Side-chain swaps in a minibinder against 30S ribosomal protein S3

Target, 30S ribosomal protein S3: MDYFIVFVTTVTGLYFHWWLYVRIKRWMDRDLALSLAGQDQARRDYMLERLDEARRQGVKRRDLPRWLERTAADYPAS

Starting binder: SPMVDANLAFIRSHLRGFIKREMKARRKMPRKYEKGPETEAGLLAEADADEEEPLALLEEPMQALEEFAEAAQN

Computed backbone of the complex, before any changes:
């Protein structure tokens, strides 16, 4: 019985470890996008939308800063 | 059961260590742009709350695992 309990708890722990990693990673991505947007609410909304688009496109985290930087430079002043 | 107790303690220690390492890595994350007080204020302290909350997030799952293990043994 102990062996089964150990297995179940270990698998759940691994799942939780993965969940935490994903959550922290996504939070770091949001922080980066918002830091590029500054204080302008419209720009912040734009950058968050572009971040979601980058995720859908499968942009790697390594490339994400450059991708967001380009998008921020393209933001219209309207 | 000492085997189950040791396993739970190991999982707890591992997850606490992981959270601490990620929080440290986040503070050392290279930022090309200035992340000054204005930027952090504009970001809303969700980031700071998340740093303080990750350790608290661990307690709920660990308590649930301990309860499961106790029920399964008895």
């Amino acid at each position: 019985m102990d062996y089964f309990i150990v297995f179940v708890t270990t698998v759940t722990g691994l799942y939780f470890h993965w969940w935490l990693y994903v959550r922290i990673k996504r939070w770091m991505d949001r922080d980066l996008a918002l830091s590029l947007a500054g204080q302008d609410q419209a720009r912040r909304d734009y950058m968050l939308e572009r971040l979601d688009e980058a995720r859908r496109q499968g942009v790697k985290r390594r490339d994400l800063p450059r991708w967001l930087e380009r998008t921020a430079a393209d933001y219209p002043a309207s | 059961s000492p085997m189950v107790d040791a396993n739970l303690a190991f999982i707890r220690s591992h997850l606490r260590g992981f959270i601490k390492r990620e929080m440290k890595a986040r503070r050392k994350m290279p930022r090309k742009y200035e992340k000054g007080p204005e930027t952090e204020a504009g970001l809303l302290a969700e980031a700071d709350a998340d740093e303080e909350e990750p350790l608290a997030l661990l307690e709920e799952p660990m308590q649930a695992l301990e309860e499961f293990a106790e029920a399964a043994q008895n």

All structures and outcomes described here are computed predictions, with none measured by experiment.

Q: The starting binder is the first parent, the design a variant must beat to replace it. Its H14 hydrogen-bonds to target H17, and its E22 rests against target I24. What do H14S and E22W do together?

A: They are predicted to destabilize the complex, and the model finds no reliable placement for the binder. Serine may be too short or tryptophan too bulky, but the effects cannot be separated.

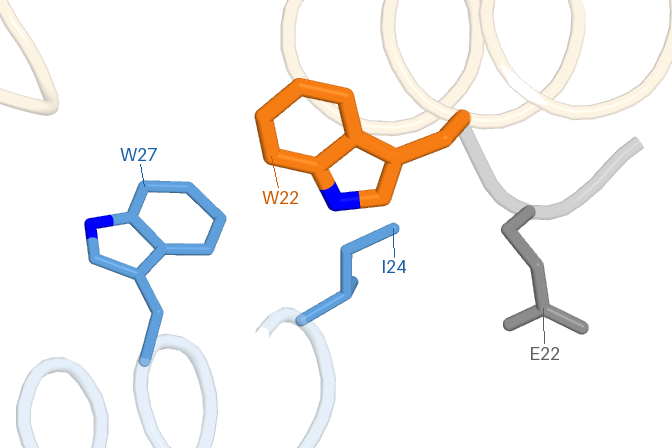
E22W, with the old side chain gray, the new one orange, and target I24 and W27 blue. Only one of the repeated predictions is pictured each time, with dashes for its possible hydrogen bonds; the text counts only contacts that most of the models share.

Q: Binder M3 touches target D2 and V6, while binder Q73 touches target I5. How does M3L with Q73L fare?

A: Predicted stability is about the same, so the parent stays. L3 meets target Y3 and V6, and L73 still meets I5.

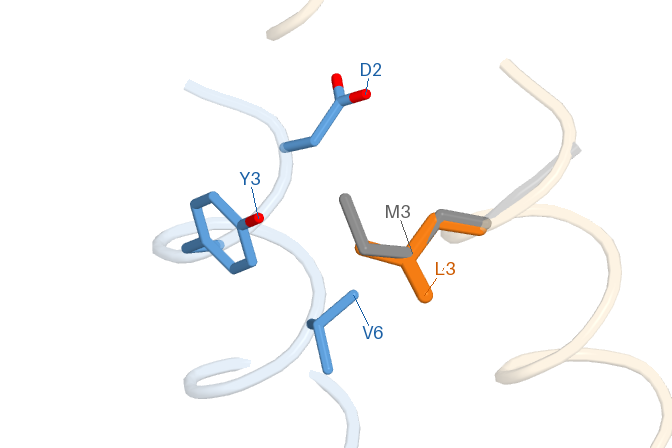
M3L beside target D2, Y3 and V6.

Q: What about Q73L alone, at the binder's last residue, next to target I5?

A: The variant is about as likely to bind, by the model. Leucine keeps the I5 contact, perhaps adding little because helix ends tend to fray.

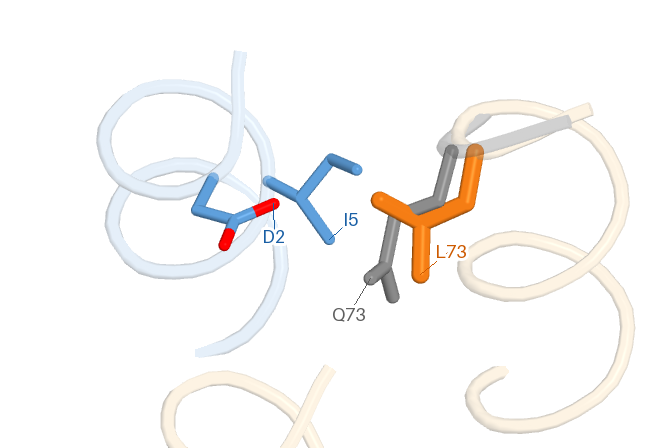
Q73L with target D2 and I5.

Q: F18, in the binder's first helix, lies against target H17, L20 and Y21. What follows from F18S?

A: This variant is less likely to bind, by the model, and has no dependable bound arrangement. A small polar serine probably cannot cover the largely nonpolar patch under the ring.

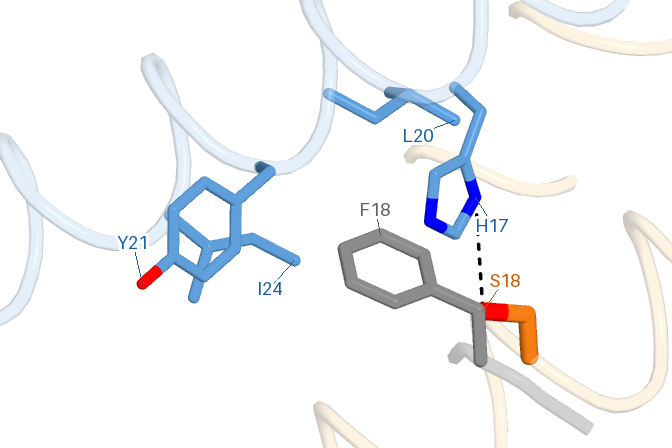
F18S among target H17, L20, Y21 and I24.

Q: Binder L8 touches target T9. What if L8A accompanies F18N, another swap facing target H17, L20 and Y21?

A: The pair is predicted to destabilize the complex, leaving its geometry uncertain. Losing the ring again is a plausible cause, though L8A may contribute.

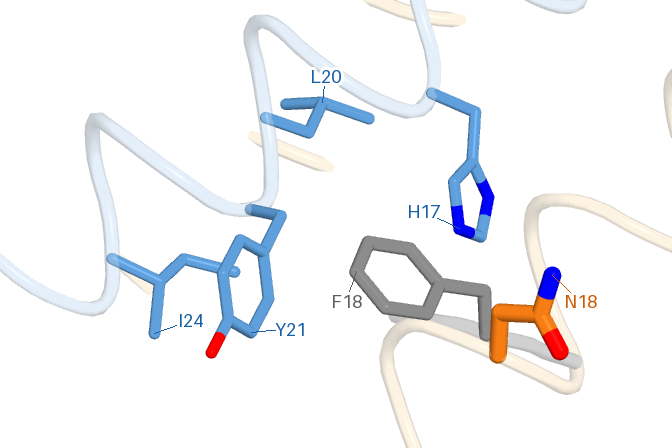
F18N laid onto the parent's pose, near target H17, L20, Y21 and I24.

Q: How does M3L do alone, replacing the methionine beside target D2 and V6?

A: Modelled stability hardly moves. L3 only grazes target Y3 and V6, suggesting that close packing here matters little.

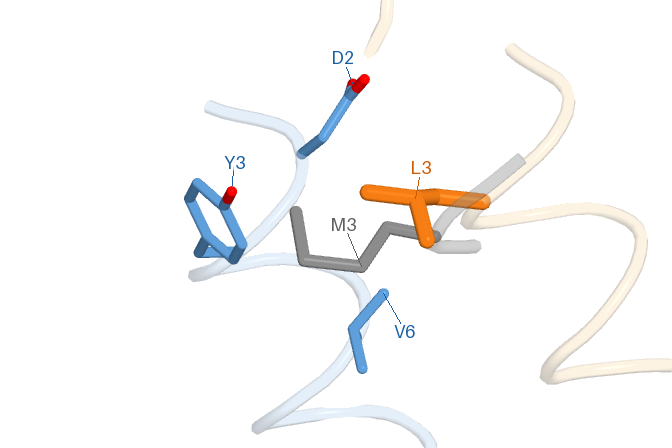
M3L with target D2, Y3 and V6.

Q: L65, in the binder's second helix, sits against target T9 and T12. What does L65Y do?

A: It makes binding less likely, by the model, which cannot place the variant with confidence. The space that holds leucine may not accommodate a larger ring with a polar hydroxyl.

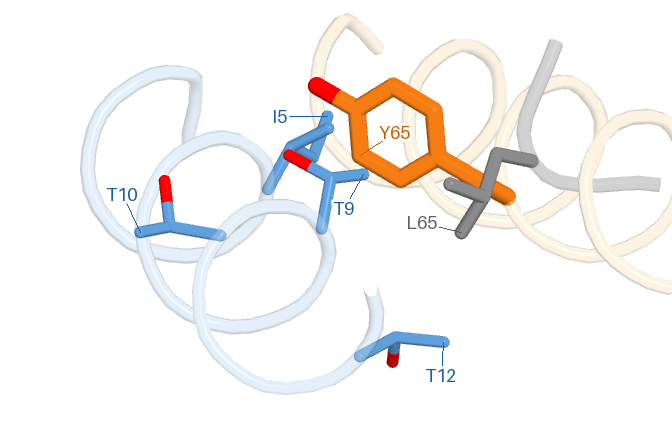
L65Y laid onto the parent's pose, near target I5, T9, T10 and T12.

Q: Binder L43 contacts target D31 and L34. What is the effect of L43V?

A: The complex is predicted to be about as stable. The shorter valine makes no consistent target contact, while binder R26 gains a salt bridge to target D31. Either the leucine contributes little or shifts elsewhere compensate.

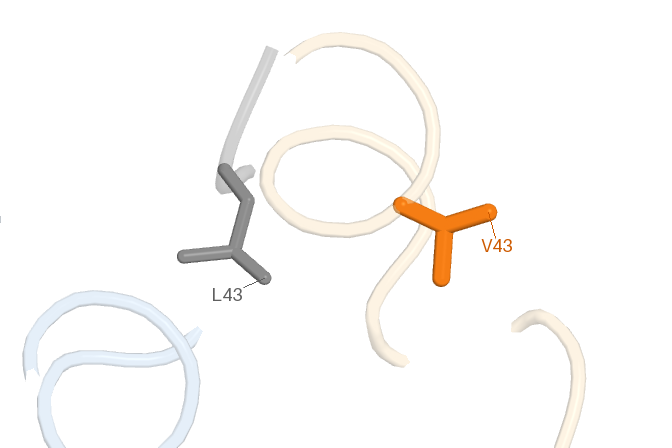
L43V, with the parent laid onto the variant's pose.

Q: Binder P61, within the second helix, touches target F16. What happens with P61F?

A: The swap is predicted to stabilize the complex, and this variant becomes the parent. F61 reaches target T12 and G13 as well as F16. Proline lacks the backbone NH needed for helical hydrogen bonding, so a larger hydrophobic residue may improve both the helix and its packing.

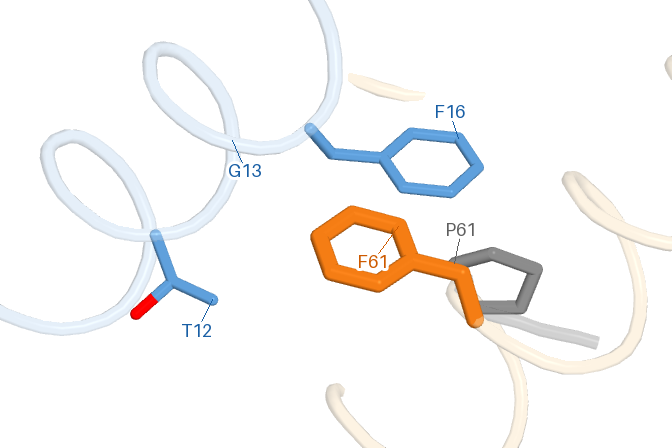
P61F against target T12, G13 and F16.

Q: Binder F18 covers target H17, L20 and Y21, and binder E38 touches target Q39. How do F18Y and E38H compare with the parent?

A: Binding is about equally likely, by the model, and neither swap is kept. Y18 holds H17 and Y21 but loses L20, while H38 has no lasting contact. Tyrosine's ring seems an adequate substitute.

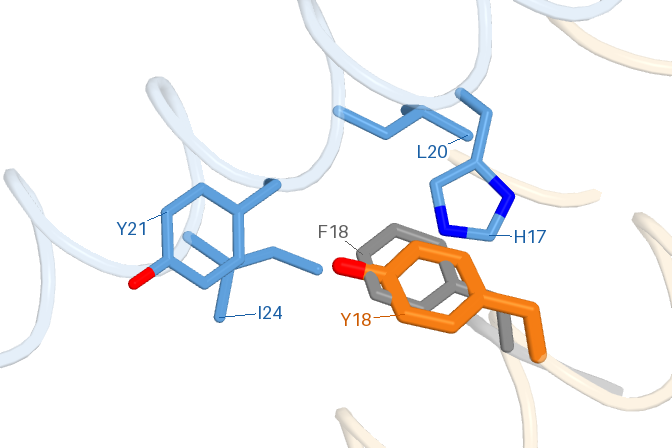
F18Y beside target H17, L20, Y21 and I24.

Q: Binder P30, late in the first helix, has no regular contact with the target. What does P30I do?

A: The variant is more likely to bind, by the model, and P30I is carried forward. I30 touches target D31, and binder Y33 gains target L32 and P65. Isoleucine is no natural partner for aspartate, so the benefit may come from a more regular helix that positions its neighbors.

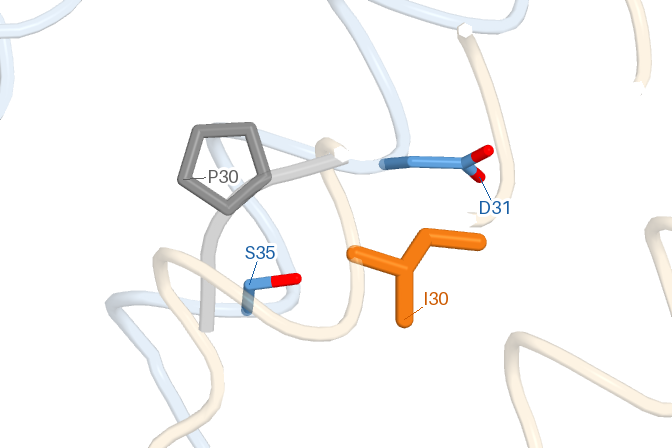
P30I near target D31 and S35, with the parent laid onto the variant's pose.

Q: Binder P54, in the second helix, rests on target W27. How does P54L fare?

A: It is predicted to stabilize the complex greatly, and it joins the parent. L54 contacts target L20, I24 and W27, and binder L57 takes over from L58 against target F16. Leucine probably fills a hydrophobic patch while also relieving the helix of a proline.

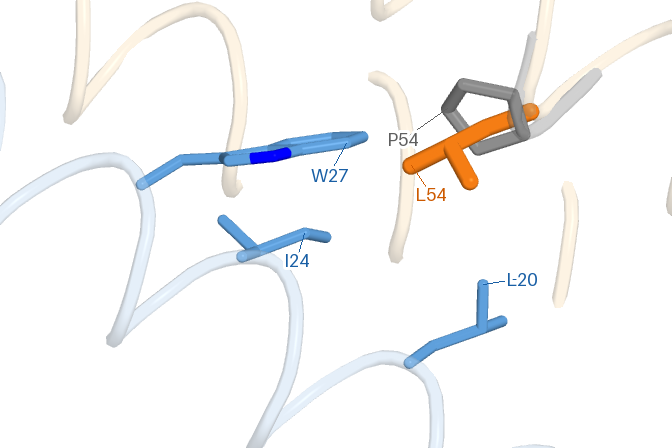
P54L against target L20, I24 and W27.

Q: Binder M3 now touches target D2, Y3 and V6, and binder Y33 touches target L32 and P65. What do M3Q and Y33N change?

A: Predicted stability stays about level, and the parent stands. Q3 only brushes target D2 and V6, as N33 does L32 and S35. Neither original side chain appears essential, which also argues against Y33 packing as the main benefit of P30I.

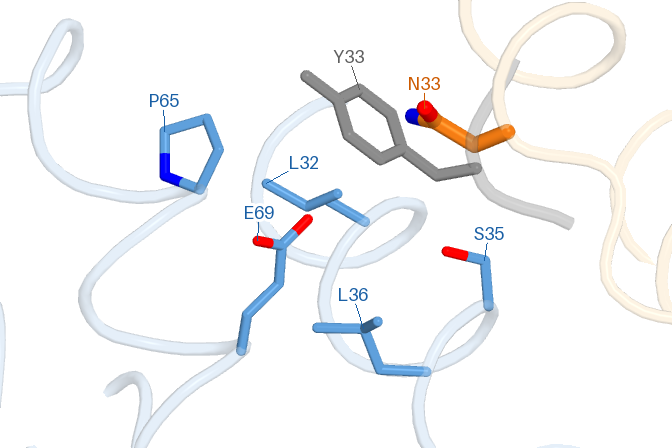
Y33N with target L32, S35, L36, P65 and E69.

Q: Binder E34, in the loop, grazes target S35, and binder A69 just reaches target I5. What comes of E34A with A69M?

A: Together they make binding more likely, by the model, and both enter the parent. A34 still grazes S35, M69 settles against I5, and binder T39 gains a backbone hydrogen bond to target Q39. Methionine's longer nonpolar reach is a plausible reason, but neither swap is tested alone.

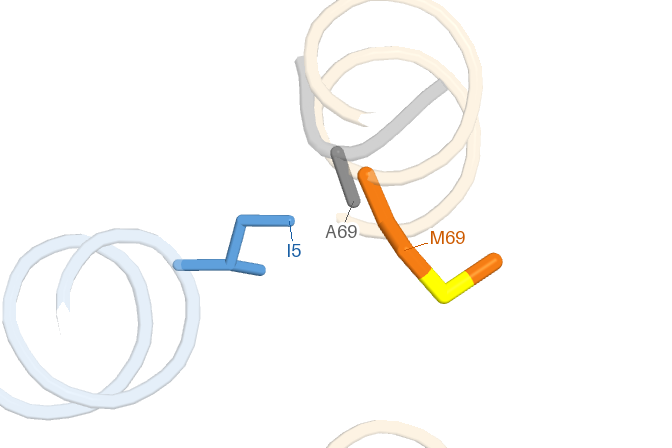
A69M next to target I5.

Q: Binder F18 meets target H17, L20 and Y21, while binder F61 meets target T12, G13 and F16. What about F18Y with F61L?

A: The model sees little change in stability, so the parent remains. Y18 keeps all three partners. L61 retains only F16, which binder L58 now touches too. The earlier gain at 61 may therefore owe more to replacing proline with a hydrophobic residue than to the ring itself.

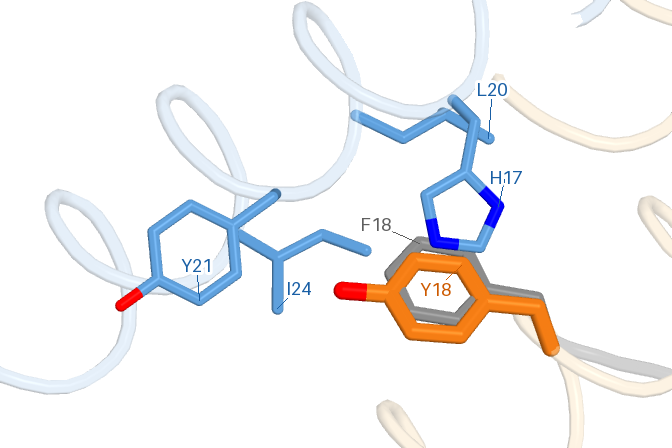
F18Y among target H17, L20, Y21 and I24.

Q: Binder D50 touches target W27, and binder L54 lies against target L20, I24 and W27. How do D50S and L54F fare?

A: The variant is about as likely to bind, by the model, and is not adopted. S50 loses steady contact, while F54 keeps leucine's partners and adds target R23. This patch seems to accept either large hydrophobic residue, though the swaps could offset each other.

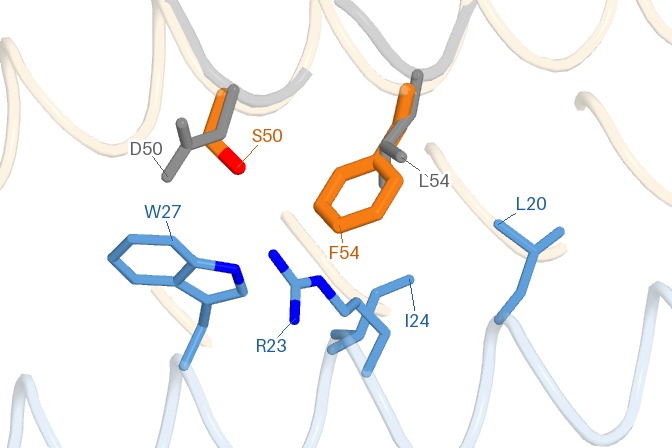
L54F and D50S with target L20, R23, I24 and W27.

Q: Binder T39 touches target G38 and hydrogen-bonds to target Q39, and binder F18 spans target H17, L20 and Y21. What do F18L and T39Q do?

A: They are predicted to destabilize the complex. L18 loses Y21. The binder's new glutamine leaves the target loop, instead touching target S35 and hydrogen-bonding to the backbone of target L34. Binder K35 also loses its backbone hydrogen bond with S35. The missing ring, the rearranged hydrogen bonds or both could be responsible.

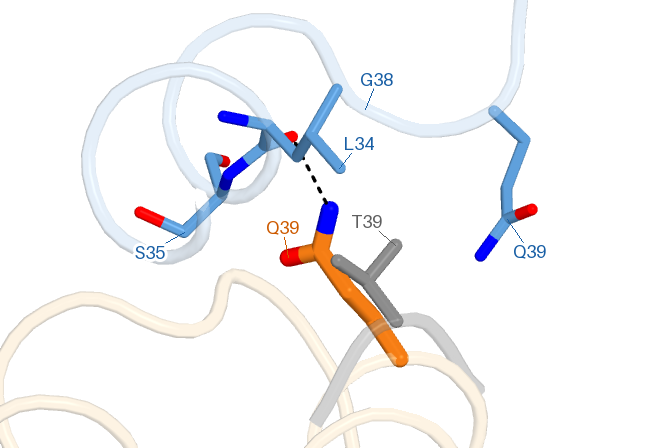
Binder T39Q near target L34, S35, G38 and Q39.

The best design overall carries P30I, E34A, P54L, P61F and A69M. By the model, it is far more likely to bind than the starting binder, and its interface is predicted with confidence.

Final binder: SPMVDANLAFIRSHLRGFIKREMKARRKMIRKYAKGPETEAGLLAEADADEEELLALLEEFMQALEEFMEAAQN

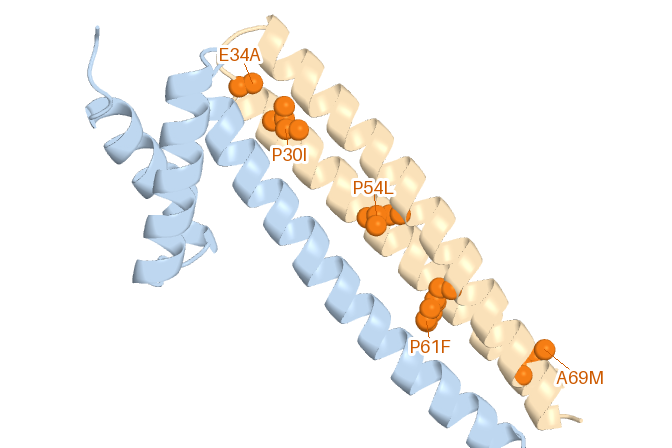
The whole final complex, with the target pale blue, the binder pale orange and the side chains that differ from the start as orange spheres.

Against this target, the predictions favor binder helices that lay hydrophobic side chains along the target's helical face, with no proline at 30, 54 or 61. The largest gain comes at binder 54, where leucine, or apparently phenylalanine, suits target L20, I24 and W27. Position 61 favors phenylalanine, or apparently leucine, against target F16, and isoleucine serves at 30. Position 18 favors an aromatic ring by target H17 and Y21, and 65 favors leucine over tyrosine by target T9 and T12. Methionine at 69, facing target I5, and alanine at 34 are favored as a pair.

Binder positions 3, 33, 43 and 73 tolerate the swaps tried. The predictions argue against small polar residues at 18 and tyrosine at 65. They also suggest caution in changing binder L8, H14, E22 and T39, although that evidence comes only from paired swaps.